Antibody variants against Caenorhabditis elegans OIG-4

Target, immunoglobulin domain-containing protein OIG-4: RGGRRGGKGKGKSNLQFAQVAEFSLVQTVLSDNRSAQIITGSHFSQTYRLGYKLLIICKARGDPRPTIKWYKEGAEIQPKASIHYYEKPIENDTIWSKLEVDPATMGDQGVYACVANNPHGVMAKNFKAEYTY

Starting Fv, with heavy (HC) and light (LC) chains each numbered sequentially: VH: QVQLQQSGPRLVRPSQTLSLTCAISGDSISKRFSFLSWIRQSPSRGLEWLGRTFALLFGWNKYAVSVESRITVNPDTSRNQFTLQLNSVTPEDTALYYCARKTLDSVTNRYKFYWGQGTLVTVSS VL: QSALTQPASVSGSPGQSITISCTGTSSDIGDNNSVHWYQQHPDKAPKVLLYEVSKRPSGVSSRFSGSKSGNTASLTISGLQAEDQADYHCQSLADNVRWVFGGGTKLTVL

Co-folded model of the target and the binder:
Amino acid sequence: RGGRRGGKGKGKSNLQFAQVAEFSLVQTVLSDNRSAQIITGSHFSQTYRLGYKLLIICKARGDPRPTIKWYKEGAEIQPKASIHYYEKPIENDTIWSKLEVDPATMGDQGVYACVANNPHGVMAKNFKAEYTY
Amino acid sequence: QVQLQQSGPRLVRPSQTLSLTCAISGDSISKRFSFLSWIRQSPSRGLEWLGRTFALLFGWNKYAVSVESRITVNPDTSRNQFTLQLNSVTPEDTALYYCARKTLDSVTNRYKFYWGQGTLVTVSS
Amino acid sequence: QSALTQPASVSGSPGQSITISCTGTSSDIGDNNSVHWYQQHPDKAPKVLLYEVSKRPSGVSSRFSGSKSGNTASLTISGLQAEDQADYHCQSLADNVRWVFGGGTKLTVL
């Protein structure tokens, strides 16, 4: 099929962005309020200007405090000089994390995810980054 | 201990669908962020990655270009397993098939790796 | 998908150090830290020795180390032992998501 962008997940190949949910729910033990939960984050749709910053924020809570890890297109983000990570622990149970791409280029488009993880569960939030201009 | 146990047929006829299952014991795939993959190995092609799914990121499968028109990999969180379906097989699909799991550890935030035992699948009449 | 090039075989004597190379493109190796190494003994599944160029999973000897320079990743085995005789595979990502393996290297311990 000619739908390069998607490529290949079929109708599959077009498992592309139409199948990307804002949150990827991982079923936790339902009675366990201690599991990692993403409580706030940047909007799912992230528009950036070429040459300017792309900033994505993810804030998670859990007991113990979760860790956050960032992914792009279902894979680990490859290091480059434009990519910076910031995090700030808040109280005993919360972590704030920011992924910054500065300057952002056309190759920085795509679907990003933050994954919040602790011993009691995991939660992910997706962000679709698209440039303008 | 976390273990990956493979099951499925060892002989499949050409044009049929090869179906394999990878069951995970000792850990829940729904409580962990895991890359769930199938890889095959043959003397002529060596190790060949076929595809990957997640229990976490619904609908986010990725497949090798060589098989993408014929392959489906899906999680089954209710049975704590994941599956491979490869349609329209030919003798060139004869290989030793492995399932593999890369799991983000919830304490260290580092990866742990697990492989199934392998299933030799022969495609012939 | 890009092929990764490994030597077909290498050999060494006990106690020596050996290095196995894995060469690809800038997108497969040079700019890509998702480079992994696998050890495979006969009739066994591959085992991860190193991931993300140089990280060792728990239980992997510090005799195994990894590095990357330009478009070539390297696995170094120091203090070579008889049990190191195996096949070694490198793996990276094509298009940042699809796995690609090298052809494998057979290590013989003399």
């Amino acid at each position: 099929r000619g739908g390069r962008r998607g490529g290949k997940g079929k109708g599959k190949s077009n498992l592309q962005f139409a199948q990307v949910a804002e949150f990827s729910l991982v079923q936790t033990v339902l009675s366990d309020n201690r599991s990692a939960q993403i409580i706030t984050g940047s909007h799912f749709s992230q528009t950036y200007r070429l040459g300017y910053k792309l900033l994505i924020i993810c804030k998670a809570r859990g007991d113990p405090r979760p860790t956050i890890k960032w992914y792009k297109e279902g894979a680990e983000i490859q290091p480059k000089a434009s990519i910076h990570y910031y995090e700030k622990p808040i109280e005993n149970d919360t972590i704030w994390s920011k992924l910054e791409v500065d300057p952002a280029t056309m190759g920085d488009q795509g679907v990003y995810a933050c994954v919040a993880n602790n011993p009691h569960g995991v939660m992910a939030k997706n962000f679709k980054a698209e440039y303008t201009y | 201990q976390v273990q990956l146990q493979q099951s499925g047929p060892r002989l499949v006829r050409p044009s049929q669908t090869l179906s394999l299952t990878c069951a995970i014991s000792g850990d829940s795939i729904s409580k962990r962020f895991s890359f769930l993959s199938w890889i095959r190995q043959s003397p002529s092609r060596g190790l060949e990655w076929l595809g990957r799914t997640f229990a976490l990121l619904f609908g986010w499968n990725k497949y090798a270009v060589s098989v993408e028109s014929r392959i489906t990999v899906n999680p089954d969180t209710s049975r704590n397993q994941f599956t491979l379906q490869l349609n329209s097989v030919t003798p060139e699909d004869t290989a030793l098939y492995y399932c593999a799991r890369k799991t983000l550890d919830s304490v260290t935030n580092r990866y742990k790796f697990y492989w199934g035992q392998g299933t030799l699948v022969t495609v012939s009449s | 998908q890009s092929a990764l090039t490994q030597p077909a075989s290498v050999s060494g004597s006990p106690g020596q150090s050996i290095t196995i190379s894995c060469t690809g493109t800038s997108s497969d190796i040079g700019d890509n830290n998702s480079v992994h190494w696998y050890q495979q003994h006969p009739d066994k599944a591959p085992k991860v020795l190193l991931y993300e160029v140089s990280k060792r999973p728990s239980g992997v000897s510090s005799r195994f180390s990894g590095s990357k320079s330009g478009n070539t990743a390297s696995l170094t085995i120091s203090g070579l032992q008889a049990e190191d005789q195996a096949d070694y595979h490198c793996q990276s990502l094509a298009d940042n998501v699809r796995w690609v393996f090298g052809g494998g290297t057979k290590l013989t311990v003399l």

All structures and binding effects described here come from prediction rather than measurement.

1. Q: What do HC F54V and A55P do to the starting design? A: The pair is predicted to be slightly advantageous, making this mutant the best design so far. In CDR-H2, HC F54 rests against target loop residue G74, which the smaller valine only grazes. Neither alanine nor proline at HC 55 makes lasting contact. The binder repositions, but the contacts do not explain the gain.

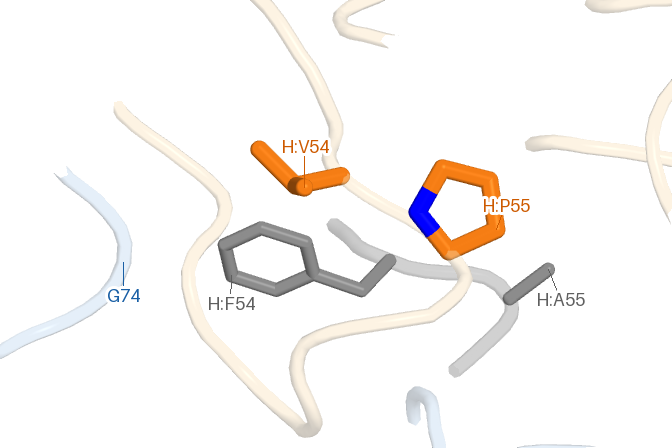
HC F54V and A55P near target G74, with old side chains gray, new ones orange and target residues blue. Dashes in these pictures mark polar contacts in a single prediction; the discussion ignores those that don't recur across predictions.

2. Q: How does HC W60G fare? A: It is predicted to be neutral and is not kept. The tryptophan's packing against target E73, G74 and V111 disappears. New contacts may compensate: HC R52 settles against target G74, and the HC L56 backbone hydrogen-bonds to target N126.

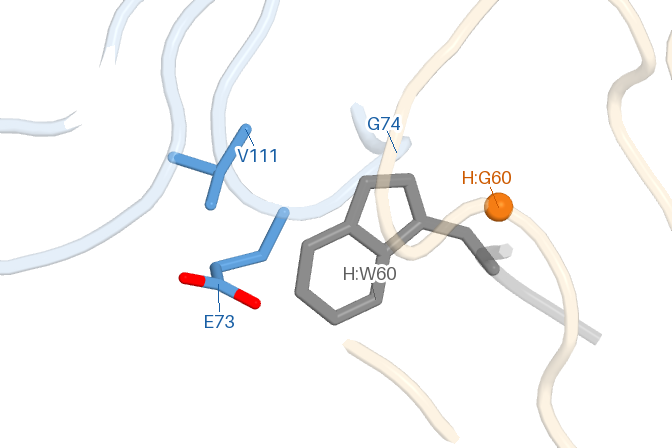
HC W60G beside target E73, G74 and V111.

3. Q: What if HC W60G comes with HC F58I and Y111N? A: Predicted affinity is probably lower, so the mutant is set aside. HC I58 engages target V111 and N126, but the tryptophan contacts go. In CDR-H3, HC N111 also gives up the tyrosine's packing against target K69 and E76 and its hydrogen bonds to Y71 and E76. Asparagine's shorter reach is a plausible cause, though untested alone.

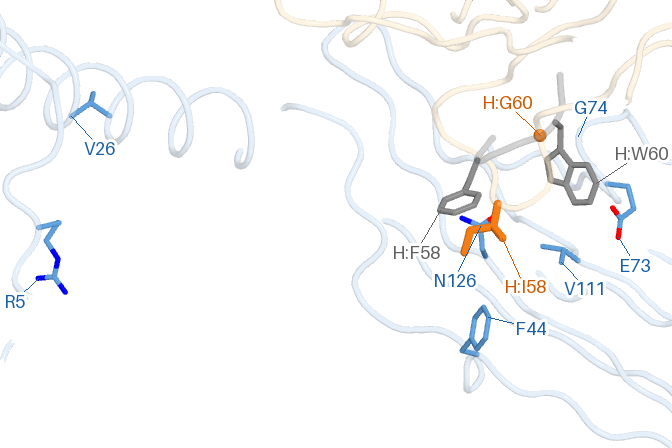
HC F58I and W60G with target residues including E73, G74, V111 and N126.

4. Q: What is the effect of HC S106Y in CDR-H3? A: Predicted affinity hardly changes, and serine stays. Both residues lie against target N118 and P119. This edge of the site appears to accommodate a ring, with some movement of the binder, without rewarding it.

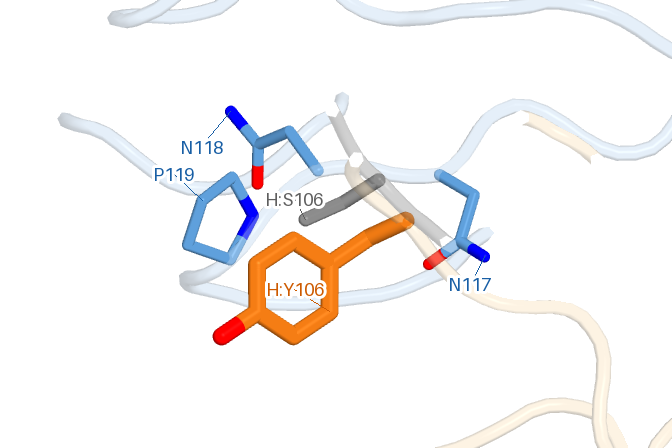
HC S106Y beside target N117, N118 and P119.

5. Q: What happens with HC F33W and LC N32L? A: They are expected to reduce affinity sharply and are dropped. HC W33, in CDR-H1, still meets target Y71 and V115 and adds a hydrogen bond to Y71, while LC 32 remains marginal near target Q78. However, the binder moves, and HC L56 leaves target V115 and A124. The indole may be too bulky here, although neither mutation is isolated.

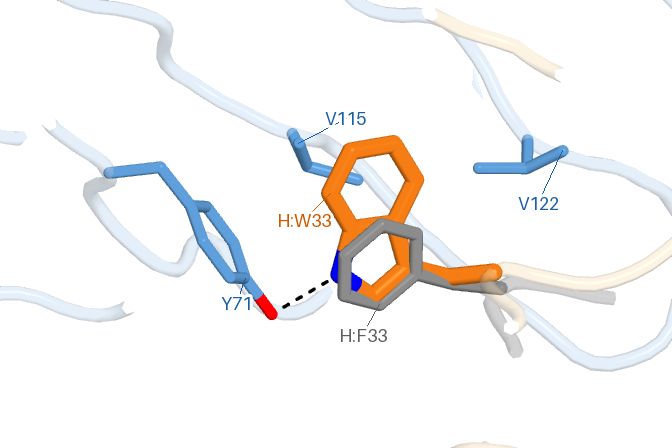
HC F33W with target Y71, V115 and V122.

6. Q: How does HC F58Q compare with the best design so far? A: It is predicted to be tolerated, without a gain, and is not adopted. HC F58 only brushes target R4, Q19 and N126 in this design, so there may be little to lose. Glutamine lies against target R5 instead.

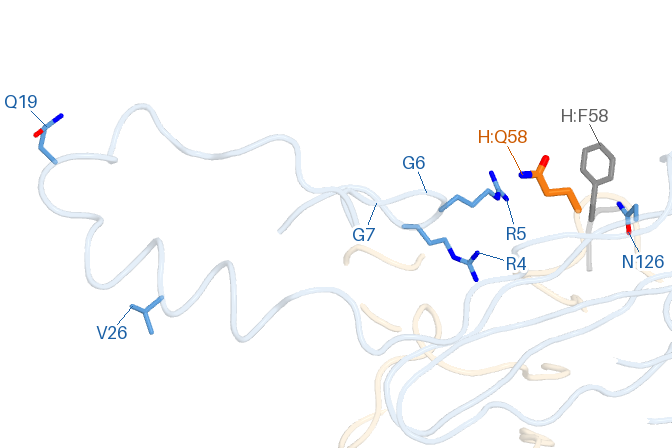
HC F58Q among target residues including R4, R5, Q19 and N126.

7. Q: What follows from HC K31V, HC G59H and LC N33Q? A: The set is predicted to be neutral and is left behind. Unlike glycine, HC H59 hydrogen-bonds to the target backbone at G7 and G9. HC 31 stays peripheral, and LC 33 keeps its contacts with target Q78 and P79. The target's glycine-rich N-terminal stretch is probably flexible, which may limit the value of holding it.

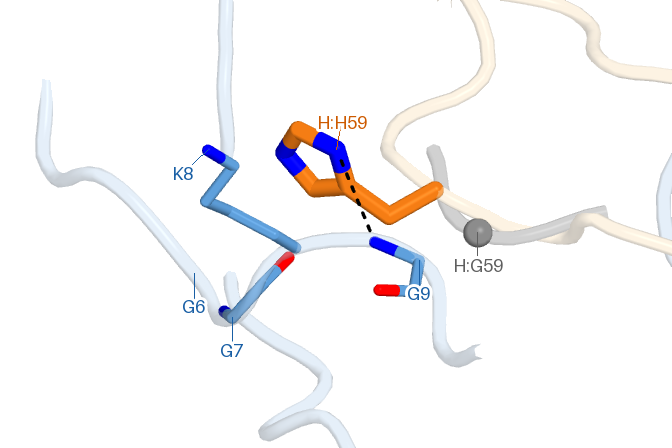
HC G59H alongside target G6, G7, K8 and G9.

8. Q: And HC F58W with LC N33Y? A: Affinity is expected to stay about level, so neither is kept. HC W58 replaces faint contacts with packing against target Q19 and E22. LC Y33 leans on target Q78, but the hydrogen bonds from LC 33 and 34 to that residue are lost. Gains and losses may cancel.

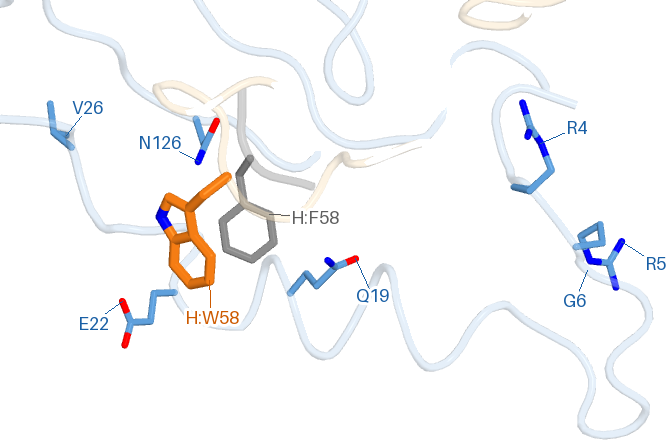
HC F58W with target residues including Q19, E22 and N126.

9. Q: What does HC L56M do? A: It is predicted to be damaging, and leucine stays. HC L56 covers target V115, V122 and A124, a hydrophobic strand surface. Methionine retains A124 but turns toward target S24 and V26 as the binder shifts. Branched leucine may fit this patch better than a longer, more flexible chain.

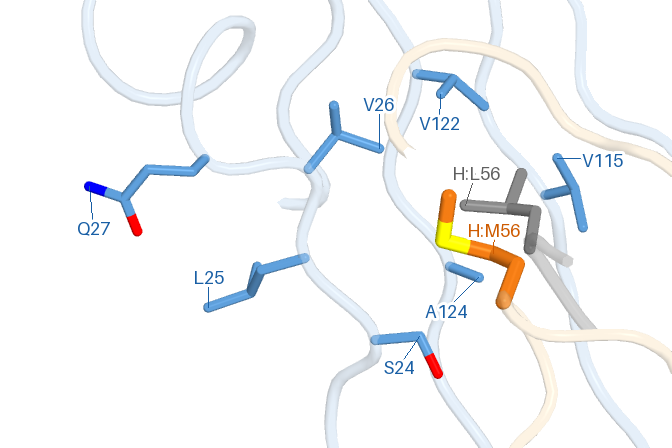
HC L56M with target residues including S24, V26, V115, V122 and A124.

10. Q: What comes of combining HC K31R, W60G and S106G? A: Predicted affinity is higher, and this becomes the best design so far. HC 31 remains peripheral, while the glycines surrender packing around target G74 and P119. Meanwhile, HC R32 gains hydrogen bonds to target N117 and the G121 backbone. Trimming side chains may let neighbors settle closer, but no single mutation can take the credit.

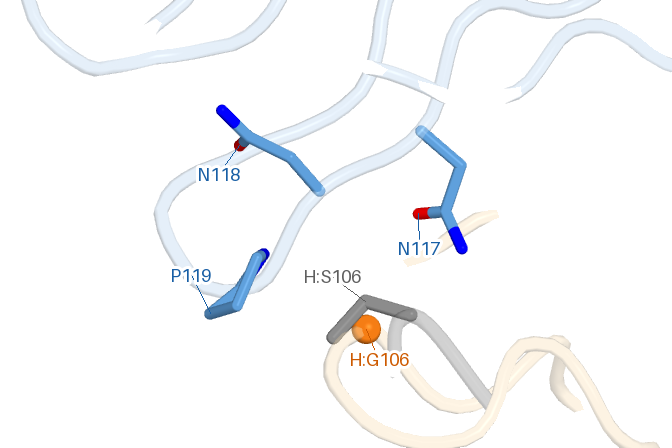
HC S106G beside target N117, N118 and P119.

11. Q: How does this design respond to HC F58T? A: The mutation is predicted to be strongly deleterious and is rejected. HC F58 now sits against target F44 and N126, with a backbone hydrogen bond to N126. Threonine may be too small and polar to replace it, but the mutant cannot be placed reliably on the target, leaving its contacts uncertain.

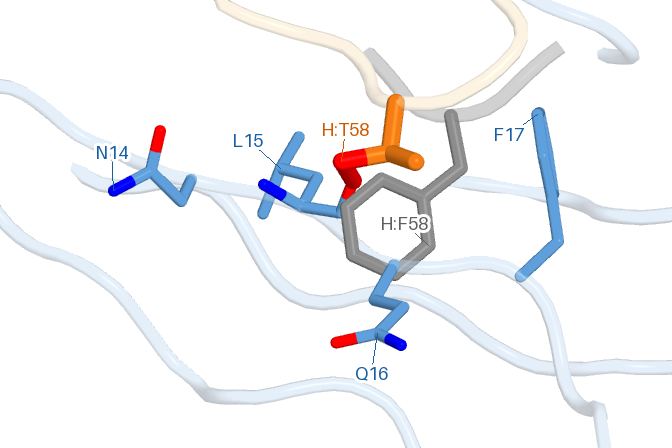
HC F58T near target N14, L15, Q16 and F17, with the previous binder superimposed on the new pose.

12. Q: What about HC R32L, HC G106Y and LC S34Q? A: Predicted affinity is far lower, and none is retained. HC L32 reaches target Q27, V122 and A124, but loses arginine's hydrogen bonds to N117, N118 and G121. LC 34 loses its bond to target Q78. Although HC Y106 adds contacts with target V29, N117 and V122, the binder shifts and HC F35 leaves target Y71. Loss of polar anchors is a likely contributor.

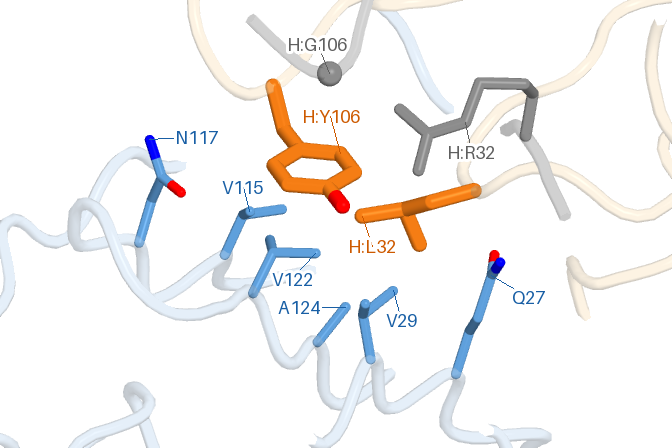
HC R32L and G106Y near target Q27, V29, N117 and V122, with the previous binder overlaid on the new pose.

13. Q: What is the result of HC N109G? A: It is predicted to be neutral and is not carried forward. HC N109 hydrogen-bonds to target T67 and N117, whereas glycine only skims the surface. Those bonds may be worth little more than the bonds to water they replace.

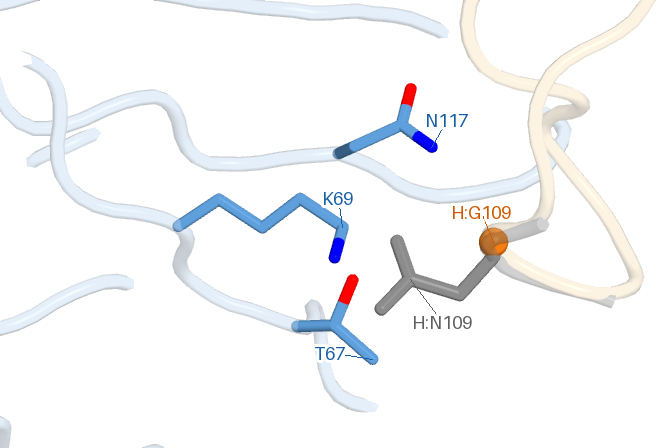
HC N109G with target T67, K69 and N117.

14. Q: How does HC F33L turn out? A: It is expected to enhance affinity slightly and joins the best design so far. Leucine preserves the packing against target Y71 and V115, so an aromatic ring seems unnecessary. Its smaller size may help other residues settle: HC R52 gains a hydrogen bond to the target E73 backbone, and HC F58 reaches target V111.

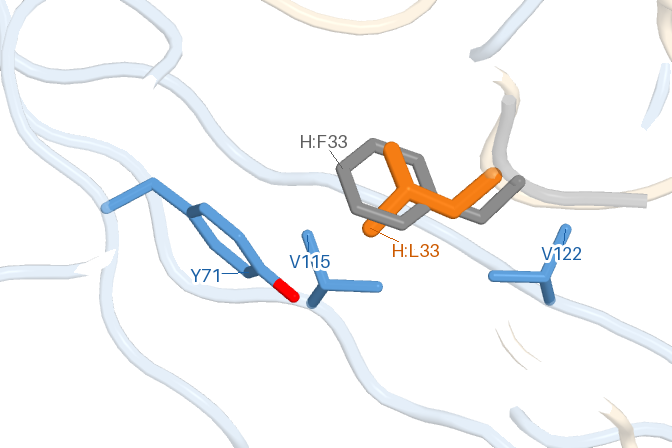
HC F33L with target Y71, V115 and V122, the previous binder superimposed on the new pose.

15. Q: What do HC P55A, HC L56H and LC S34Y do together? A: Predicted affinity is essentially unchanged, and they are not adopted. HC 55 stays off the target. HC H56 keeps leucine's contact with target V122 and its backbone bond to N126, while LC Y34 trades a side-chain bond to target Q78 for packing, keeping its backbone bond. These preserved contacts may explain the tolerance.

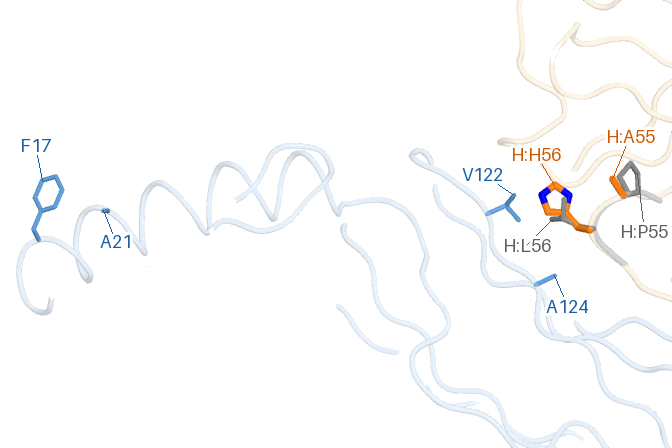
HC L56H and P55A with target F17, A21, V122 and A124.

16. Q: Where do HC G59K and G60N lead? A: The pair is predicted to be neutral, so both glycines stay. They contact the target only lightly. HC K59 finds no stable partner, while HC N60 meets target E73 and G74 and hydrogen-bonds to the G74 backbone. The added contacts bring no evident benefit.

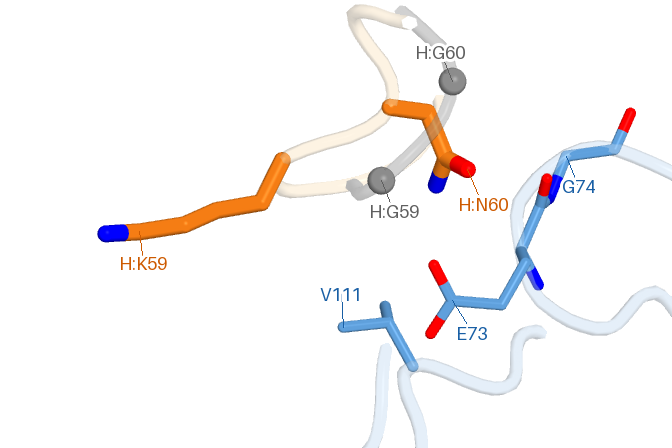
HC G60N and G59K near target E73, G74 and V111.

17. Q: What is the effect of HC F58I with LC D31G and A94T? A: The mutations are predicted to be tolerated, with no advantage, and are not kept. HC I58 loses target A18 and F44 but holds V111 and N126, including the backbone bond, suggesting that an aliphatic side chain can serve here. Neither LC position engages the target before or after.

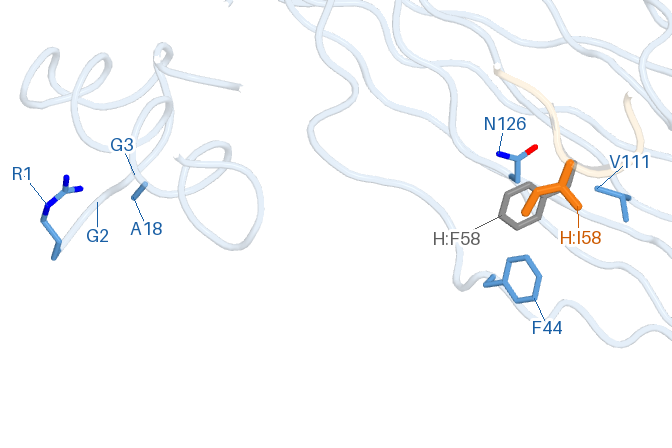
HC F58I with target residues including A18, F44, V111 and N126.

The best design overall is mutant 14, carrying HC K31R, F33L, F54V, A55P, W60G and S106G. Its predicted affinity is far higher than that of the start, and its interface is modelled with confidence.

Final sequence: VH: QVQLQQSGPRLVRPSQTLSLTCAISGDSISRRLSFLSWIRQSPSRGLEWLGRTVPLLFGGNKYAVSVESRITVNPDTSRNQFTLQLNSVTPEDTALYYCARKTLDGVTNRYKFYWGQGTLVTVSS VL: QSALTQPASVSGSPGQSITISCTGTSSDIGDNNSVHWYQQHPDKAPKVLLYEVSKRPSGVSSRFSGSKSGNTASLTISGLQAEDQADYHCQSLADNVRWVFGGGTKLTVL

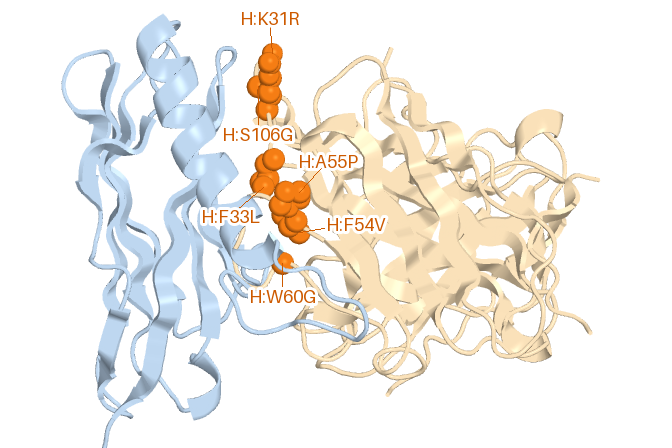
The final complex, with the target pale blue, the binder pale orange and side chains that differ from the start as orange spheres.

The predictions favor a hydrophobic center laid across the target's strands. Leucine at HC 33 suits target Y71 and V115, with HC F35 and L57 also against Y71. HC 56 covers target V122, as leucine or, in one combination, histidine. Once seated against target V111 and N126, HC 58 favors a substantial hydrophobic residue such as phenylalanine or isoleucine.

Around that center, the favored design has polar anchors: HC R32 to target N117 and the nearby backbone, HC R52 to the backbone of target E73 and G74, HC Y111 to target Y71 and E76, and LC 33 and 34 to target Q78. Glycine suffices at HC 60 and 106.

The predictions argue against methionine at HC 56 and threonine at HC 58. Less directly, since the evidence comes from combined mutations, they disfavor tryptophan at HC 33 and the loss of HC R32 or Y111. Extra contacts with the target's N-terminal stretch bring no predicted gain in affinity.